Side-chain swaps in a nanobody against a Streptomyces thioredoxin

The target is thioredoxin from an unclassified Streptomyces: MALLTVTDVSFDTEVLHASGPVALLFWAEWAGAAKLVRAHLETVSDEYADRLTPAVLDIDQNPGTLPRYEETAIPVLMFFRDGAVAGKRVGAQSEGQIREFLDSLL

The starting binder is a nanobody (VHH): QVQLVESGGGLVQAGGSLRLSCAASRSISSVEYIGWYRQAPGKQRELVADIIPGKPPDYADSVKGRFTIARDNAKNTAYLQMNSLKPEDTAVYYCNAILLSEGLEELWGQGTQVTVSS

The predicted pose of the binder on its target:
Amino acid sequence: MALLTVTDVSFDTEVLHASGPVALLFWAEWAGAAKLVRAHLETVSDEYADRLTPAVLDIDQNPGTLPRYEETAIPVLMFFRDGAVAGKRVGAQSEGQIREFLDSLL
Amino acid sequence: QVQLVESGGGLVQAGGSLRLSCAASRSISSVEYIGWYRQAPGKQRELVADIIPGKPPDYADSVKGRFTIARDNAKNTAYLQMNSLKPEDTAVYYCNAILLSEGLEELWGQGTQVTVSS
């Protein structure tokens, strides 16, 4: 399932001002754990399509957003609701761990 | 504690081939991610190739058509076949793995030197 691509330019509109919750993964091609979490998010996202927007932001192309949240390592999966971070997971996550994370916040 | 051990590096003439191996130090039950990375002196570490189960292998543009990543899940071993080597491929090559049996821990090997002479 395709994930919404967010950029530094689109972040405020697509994430902070989104009408519903957004699960945003900060990732890069050079980080194996980040690529794994991206693949797992793609796999589970159909289960949540009507309850949240699954999204990604490539930190190499868009270096300005993650530092706003004082994170320096990837992967980071952040759950945004009403313009604020409601939760986050740092590091590699299994499909089950992603489901637990999302379910706990929805 | 599982450790990764790379082997197969060395000195080779341009146009030659090498096969790198990355073996886990103990038998493991599953692998979620295997990747090969490289780092030349004064440069950042870059992805060369990786495998995520259920997806086709991914390759850096600079190595497509020349390098092939493969794995043998029964032996918990990954391979990087490197053909048509160029001096630009000179680097330390690192194996990276993420293992379910290790609580999704990310593991890196010590690296193996590949030197391609012109």
């Amino acid at each position: 399932m395709a994930l919404l691509t967010v950029t530094d330019v689109s972040f405020d509109t697509e994430v902070l001002h989104a009408s519903g919750p957004v699960a945003l993964l900060f990732w890069a091609e050079w980080a194996g754990a980040a690529k794994l979490v991206r693949a797992h998010l793609e796999t589970v996202s159909d289960e949540y399509a009507d309850r949240l927007t699954p999204a990604v932001l490539d930190i190499d192309q868009n270096p300005g957003t993650l530092p706003r949240y004082e994170e320096t390592a990837i992967p980071v999966l952040m759950f945004f609701r009403d313009g604020a971070v409601a939760g986050k997971r740092v590091g590699a996550q299994s499909e089950g761990q992603i489901r637990e994370f999302l379910d706990s916040l929805l | 504690q599982v450790q990764l051990v790379e082997s197969g590096g060395g000195l080779v003439q341009a146009g030659g081939s090498l096969r790198l191996s990355c073996a886990a130090s103990r038998s493991i039950s599953s692998v979620e991610y295997i990747g090969w990375y490289r780092q030349a002196p004064g440069k950042q570490r870059e992805l060369v190739a990786d495998i995520i189960p259920g997806k086709p292998p991914d390759y850096a543009d600079s190595v497509k058509g020349r390098f092939t990543i493969a794995r043998d899940n029964a032996k918990n071993t990954a391979y990087l076949q490197m053909n048509s080597l160029k001096p630009e491929d000179t680097a330390v090559y690192y194996c990276n793995a993420i293992l379910l049996s290790e609580g999704l821990e990310e593991l890196w090997g010590q690296g193996t030197q590949v030197t391609v002479s012109s």

The site comprises a helical stretch of the target from Gly32 to Thr43, the loop preceding it, and a second loop, Ala92 to Ser94, that leads into another helix. In the starting design, CDR1 lies over the target's Leu36, CDR2 forms salt bridges to its Lys35 and Glu42, and CDR3 covers its Ala33, Leu36 and second loop. Residues are numbered sequentially along each chain, not by an antibody scheme. All structures and binding outcomes here are computed rather than measured.

Step 1. I52M yields a binder predicted to grip the target about as firmly as the starting design. In CDR2, Ile52 rests against the target's Lys35, Leu36 and Ala39, and methionine keeps the last two contacts. A flexible hydrophobic side chain of similar size seems tolerable but offers no advantage, so the starting sequence remains the working design.

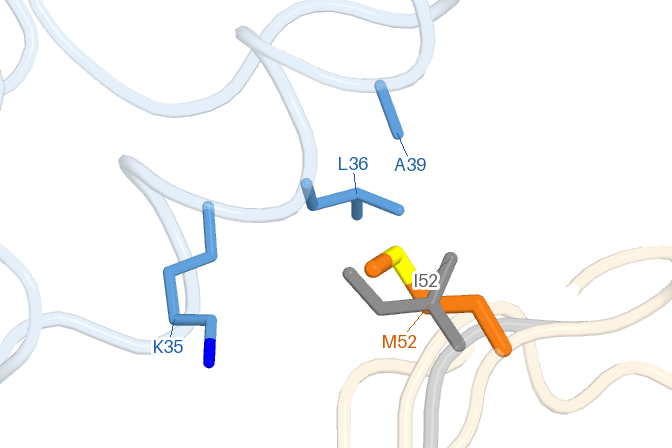
The I52M swap, with the old side chain in gray, the new one in orange, and target residues Lys35, Leu36 and Ala39 in blue. Throughout, dashed lines are the polar contacts of just the one model drawn; the text goes by what most predictions agree on, which may be fewer bonds.

Step 2. After E32Y/Y33L, the binder is expected to hold the target far more loosely than the working design does. In CDR1, Glu32 touches the target's Leu36 and hydrogen-bonds to its His40, while the binder's Tyr33 covers target Gly32 and Leu36. The variant cannot be placed reliably, and the effects of the two swaps cannot be separated. Both are dropped.

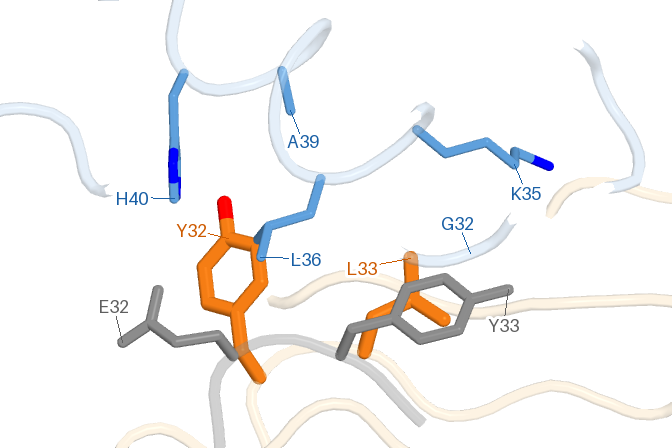
E32Y/Y33L beside target residues Gly32, Lys35, Leu36, Ala39 and His40.

Step 3. When I52Y is introduced, the predicted complex is weaker, and the swap is discarded. Isoleucine fits against the target's Lys35, Leu36 and Ala39, whereas the tyrosine variant has no dependable binding geometry. The rigid ring may be too bulky so close to the helix.

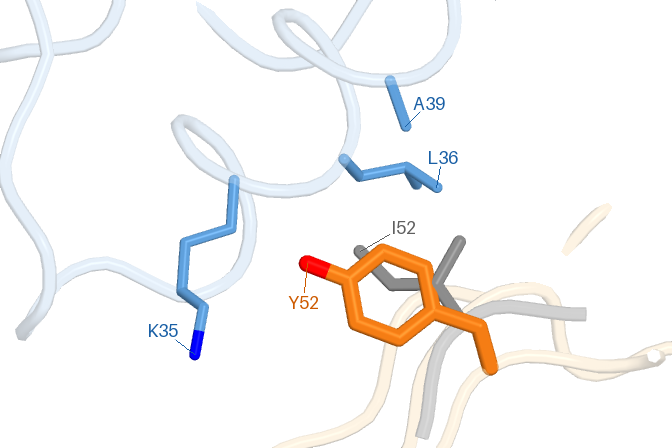
I52Y with target residues Lys35, Leu36 and Ala39.

Step 4. Consider K55R/G103T, which improves predicted binding. Like the lysine it replaces in CDR2, Arg55 lies against the target's Ala39 and pairs with its Glu42, but it adds a hydrogen bond to the Ala39 backbone. Framework Leu47 also comes into contact with target Lys35, while CDR3 position 103 has no stable contact before or after. Arginine's broad guanidinium group, able to serve several acceptors, is a plausible cause, although the swaps are not tested separately. Both enter the working design.

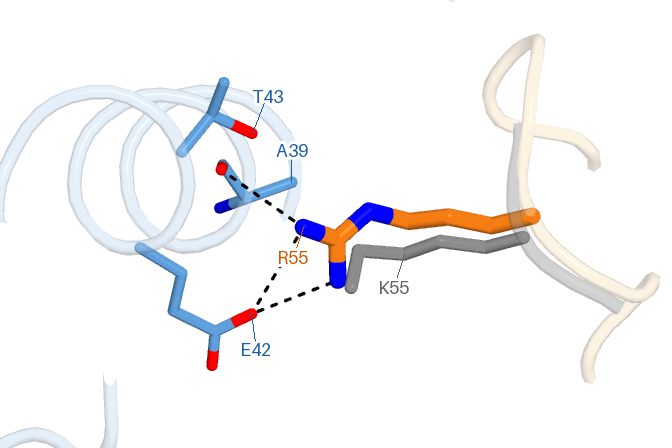
K55R with target residues Ala39, Glu42 and Thr43.

Step 5. The D50T/I52V variant's modelled grip is far looser than that of the working design. Threonine removes the charge with which CDR2's Asp50 pairs with target Lys35, and valine shortens the side chain that meets target Leu36 and Ala39. Either loss could matter, but no trustworthy arrangement of the complex emerges. The pair is set aside.

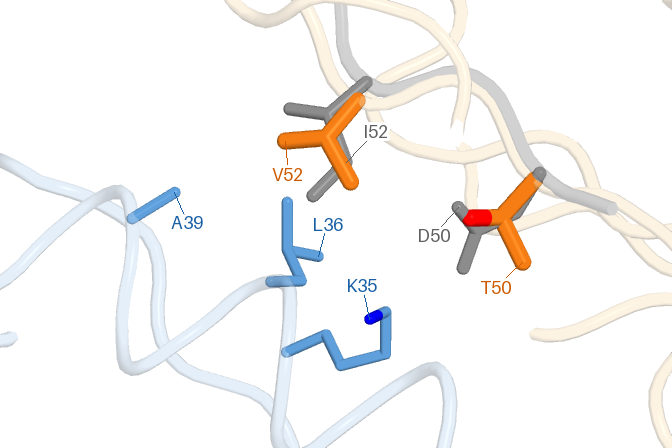
D50T/I52V near target residues Lys35, Leu36 and Ala39.

Step 6. E102Y yields a binder computed to grip about as firmly as the working design. Neither glutamate nor tyrosine at this CDR3 position makes a lasting contact with the target, which probably explains the indifference. The working design is unchanged.

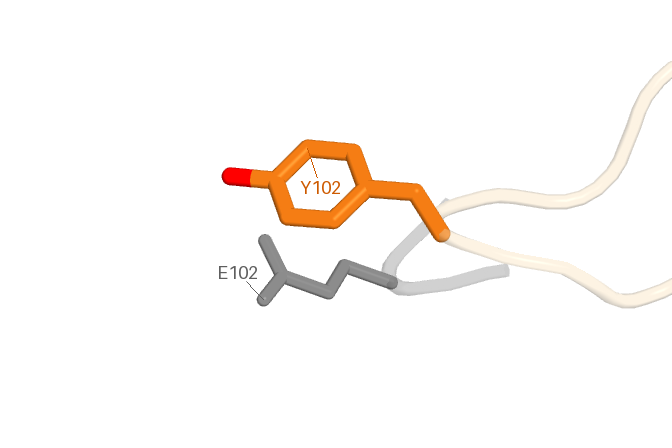
E102Y, with no target residue near enough to be drawn.

Step 7. After I52K/L104F, the binder is predicted to hold on far more loosely, and neither swap is kept. Lys52 still touches the target's Ala39, but it leaves target Leu36 and sets a positive charge beside target Lys35. In CDR3, Phe104 keeps leucine's contacts with target Ala92 and Gln93 and adds Leu36 and Ser94. The binder's Tyr33, Leu47 and Pro53 also gain contacts. Repulsion between the lysines may outweigh this extra packing, though the phenyl ring could carry its own cost.

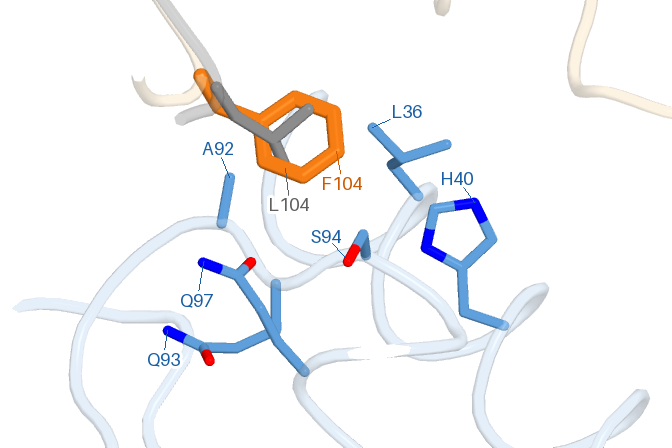
L104F among target residues Leu36, His40, Ala92, Gln93, Ser94 and Gln97.

Step 8. When P53S/L100G is introduced, the modelled complex is tighter. Neither position, in CDR2 and CDR3 respectively, engages the target consistently before or after, although the binder's Leu104 gains contact with target Ser94. Removing a proline and introducing a glycine both free the backbone, so the loops may settle more favorably, but the contacts do not establish this. Both swaps are carried forward.

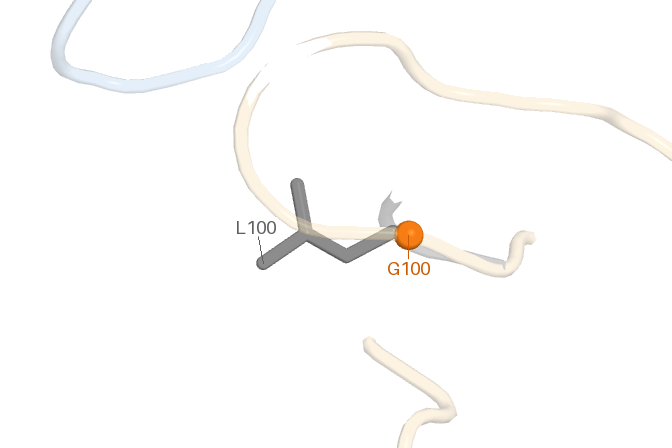
L100G, with no target residue close enough to appear.

Step 9. Consider E32W/L104G, which greatly worsens predicted binding. Trp32 preserves glutamate's contact with target Leu36 and also reaches target Ser94. Gly104, however, only grazes the target's Ala92, where leucine covers Ala92, Gln93 and Ser94. Uncovering that loop is a likely cost, though the bulky tryptophan may contribute. Neither swap is retained.

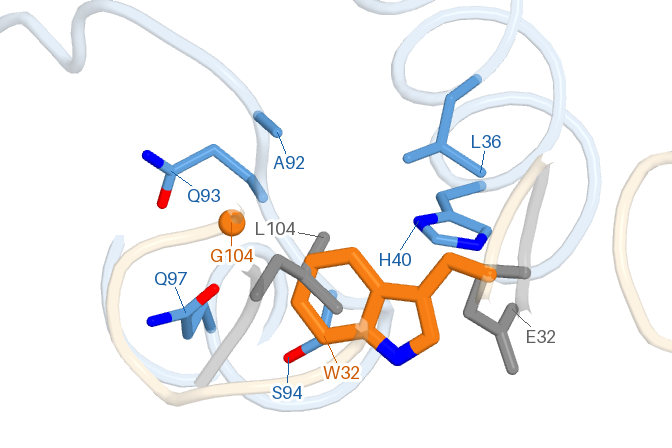
E32W/L104G with target residues Leu36, His40, Ala92, Gln93, Ser94 and Gln97.

Step 10. The D50E/I52Y variant's computed grip is much looser than before, and the pair is rejected. Glu50 maintains the salt bridge to target Lys35, but Tyr52 loses isoleucine's contact with that lysine and touches only target Ala39. The binder's Arg55 also loses all its interactions with target Ala39 and Glu42. The larger side chains may push this part of CDR2 away from the helix.

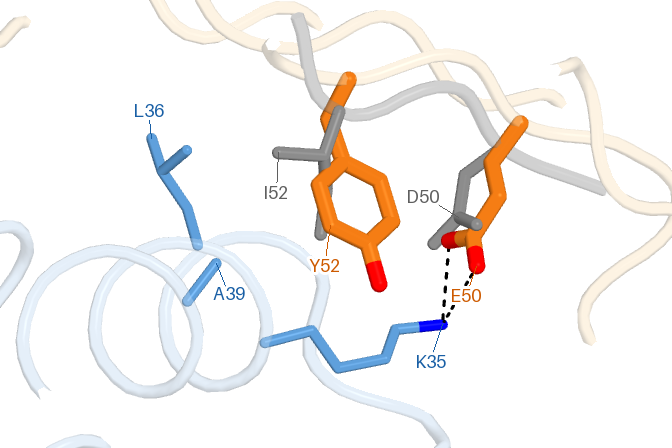
D50E/I52Y beside target residues Lys35, Leu36 and Ala39.

Step 11. L104Y yields a binder expected to grip less firmly than the working design. Tyrosine retains leucine's contacts with the target's Ala92, Gln93 and Ser94 and adds its Leu36, while the binder's Ile98 gains target Gly32. These contacts do not explain the decline, although an aromatic ring may fit the space less comfortably. Leu104 stays.

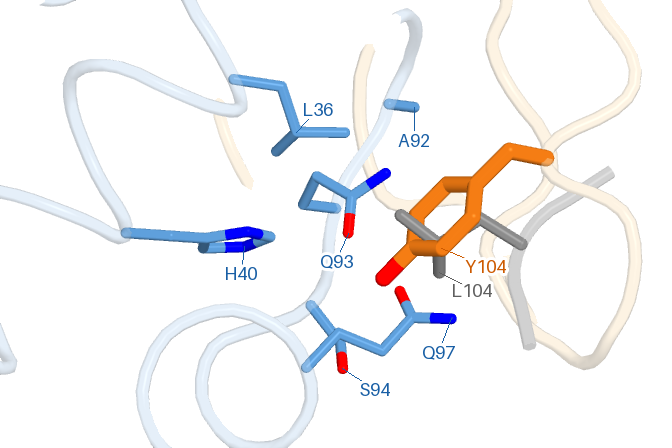
L104Y among target residues Leu36, His40, Ala92, Gln93, Ser94 and Gln97.

Step 12. After T103K, the binder is predicted to hold on about as tightly as the working design does. Neither side chain has a persistent partner on the target, so this CDR3 position appears able to absorb the added length and charge. Thr103 is retained.

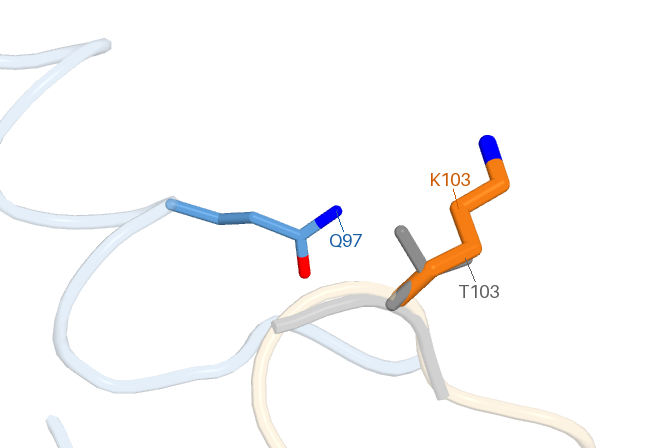
T103K near target residue Gln97.

Step 13. When Y33L is introduced, the computed complex is weaker. Leucine still meets the target's Gly32, as tyrosine does, but the binder's Leu104 loses target Ser94. A flat ring may cover the exposed backbone at a glycine better than a branched side chain, and so steady the binder's orientation. Tyr33 stays.

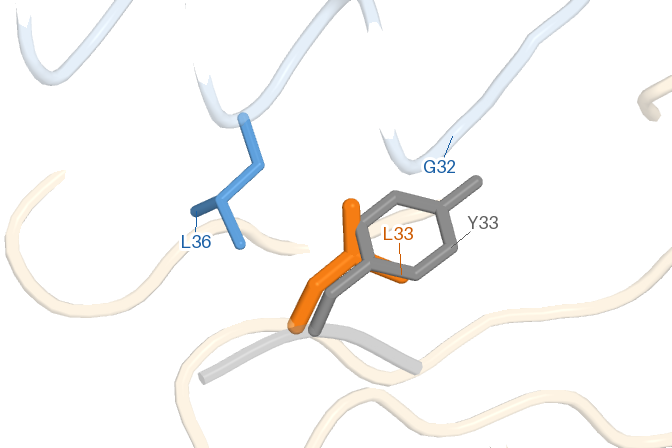
Y33L with target residues Gly32 and Leu36.

Step 14. Consider D50L, which worsens predicted binding and is not adopted. The salt bridge to target Lys35 gives way to a nonpolar contact with the same residue. Elsewhere, the binder's Leu47 reaches target Trp30, and the backbone of its Ser101 hydrogen-bonds to target Ser94. These gains apparently cannot replace a negative charge next to the lysine.

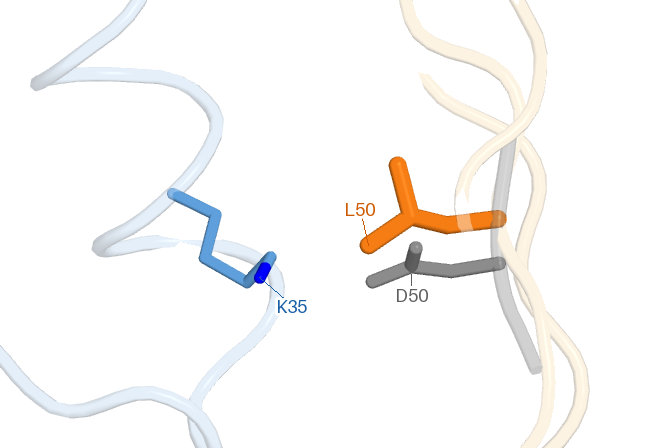
D50L beside target residue Lys35.

Step 15. The R55G/I98L variant's modelled grip is looser than before. Glycine gives up arginine's salt bridge to target Glu42, along with its packing and hydrogen bond at target Ala39. In CDR3, Leu98 meets the target's Ala33 and Leu36 just as isoleucine does, although the binder's Leu104 slips off target Ser94. The contacts point toward position 55, but the pair alone cannot settle the cause. Both swaps are dropped.

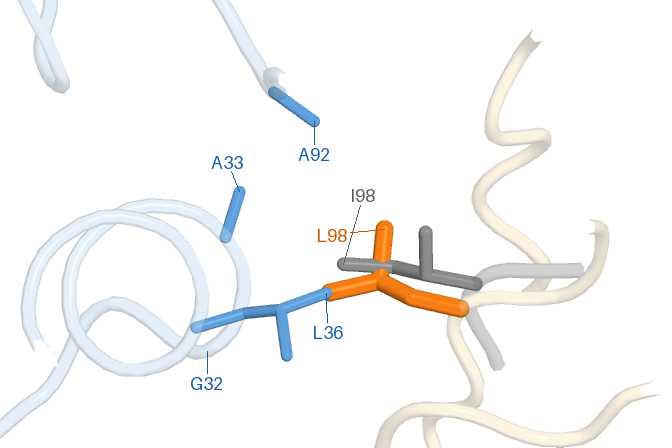
I98L with target residues Gly32, Ala33, Leu36 and Ala92.

Step 16. R55G alone yields a binder predicted to grip less firmly than the working design. The same interactions with target Ala39 and Glu42 disappear, this time with the binder's Ile98 intact. Removing arginine is therefore enough to cause a decline, which suggests that it anchors CDR2 at this end of the helix. Arg55 is kept.

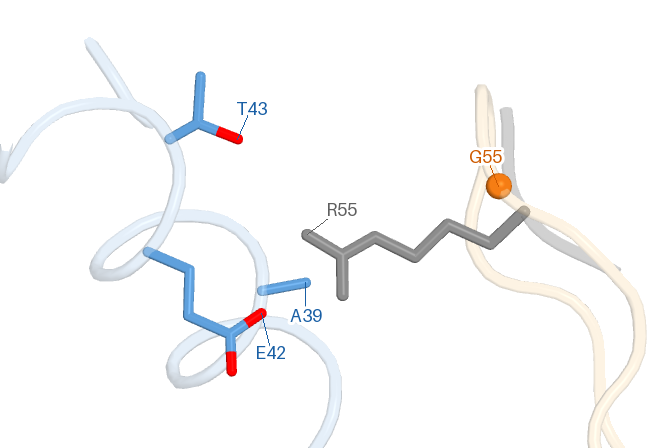
R55G near target residues Ala39, Glu42 and Thr43.

Step 17. After D50R/I52T, the binder is expected to hold on far more loosely, and the pair is discarded. Arginine reverses the charge that pairs with target Lys35, while threonine puts a smaller, polar group where isoleucine meets target Lys35 and Ala39. Repulsion and lost packing are reasonable inferences, but the variant's placement is too uncertain to confirm either.

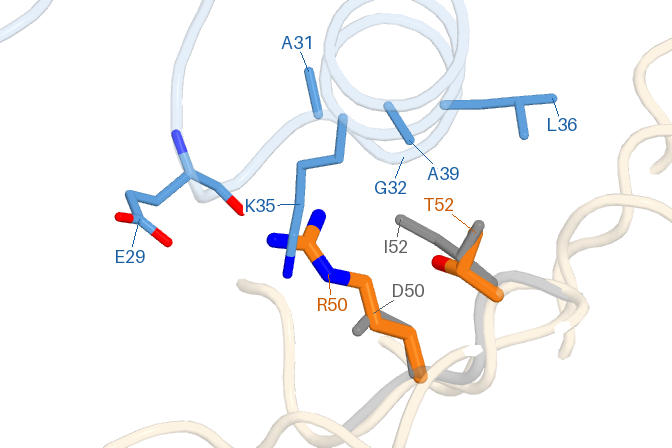
D50R/I52T laid onto the earlier design's pose, with target residues Glu29, Ala31, Gly32, Lys35, Leu36 and Ala39.

Step 18. When E102Y is introduced into the present working design, the predicted complex is tighter, and the swap is adopted. Glu102 only brushes the target's Ser94 and Gln97. Tyr102 lies against target Gly96 and Gln97, hydrogen-bonds to target Glu100, and bonds through its own backbone to target Ser94. A neutral hydrogen-bond donor plausibly suits that acidic neighbor better than another carboxylate. The same swap makes no clear difference in step 6, and the backgrounds differ only by P53S/L100G, so that pair may bring position 102 within reach.

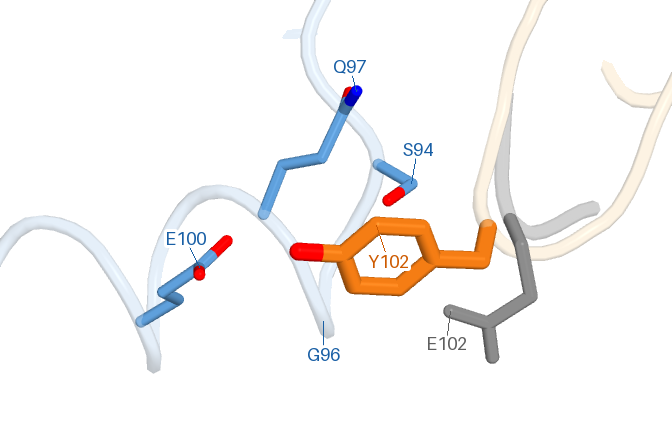
E102Y with target residues Ser94, Gly96, Gln97 and Glu100.

Step 19. Consider Y102T, which worsens computed binding. Threonine merely skims the target's Ser94 and Gln97, losing both hydrogen bonds and the packing against the second helix. It too bears a hydroxyl, but it seems too short to reach target Glu100 and has no ring to cover the surface. Tyr102 stays.

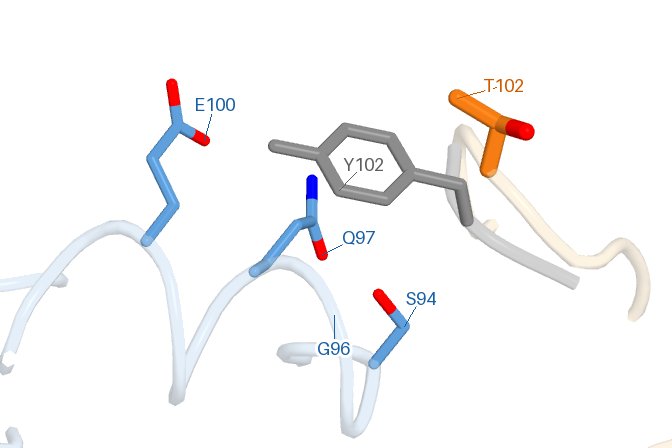
Y102T with target residues Ser94, Gly96, Gln97 and Glu100.

The best design overall is that of step 18, which carries P53S/K55R/L100G/E102Y/G103T. Its interface is modelled with confidence, and it is predicted to bind far better than the starting nanobody.

Its sequence is: QVQLVESGGGLVQAGGSLRLSCAASRSISSVEYIGWYRQAPGKQRELVADIISGRPPDYADSVKGRFTIARDNAKNTAYLQMNSLKPEDTAVYYCNAILGSYTLEELWGQGTQVTVSS

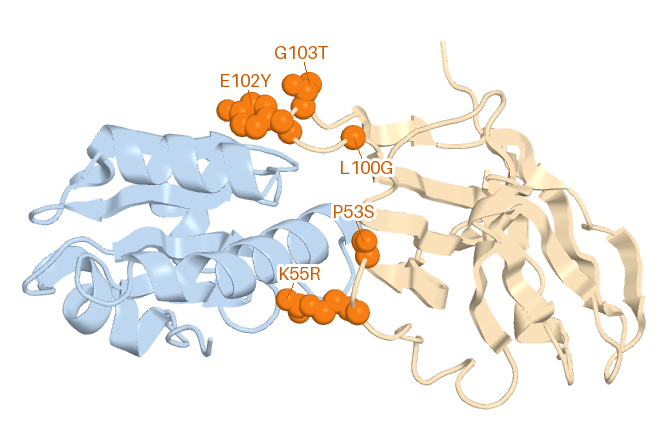
The whole final complex, with the target in pale blue, the binder in pale orange, and side chains that differ from the start as orange spheres.

The predictions favor a binder that matches the charges on the site's first helix and covers the nonpolar surface between them. Aspartate at binder position 50 pairs with target Lys35, assisted by the binder's Asp58, and arginine at 55 engages target Glu42 and the Ala39 backbone. Between them, position 52 suits a medium-sized hydrophobic residue, either isoleucine or methionine. Tyrosine is preferred to leucine at position 33, over target Gly32. The binder's Glu32, Tyr37, Leu47 and Ile98 complete this face, although no single swap tests them.

On the other side of the site, the predictions favor leucine at binder position 104, against the target's Ala92 to Ser94 loop, and tyrosine at 102, reaching target Glu100. That tyrosine helps only in the background containing the binder's Ser53 and Gly100, while position 103 accepts threonine or lysine alike. The changes to avoid are removing the charge at 50, removing the side chain at 55, placing tyrosine at 52 or 104, and shortening Tyr102. Positive charge beside target Lys35 and glycine at 104 also look unfavorable, although that evidence comes only from paired swaps. Added contacts alone do not ensure better predicted binding, which appears to depend more on side chains of fitting size and charge.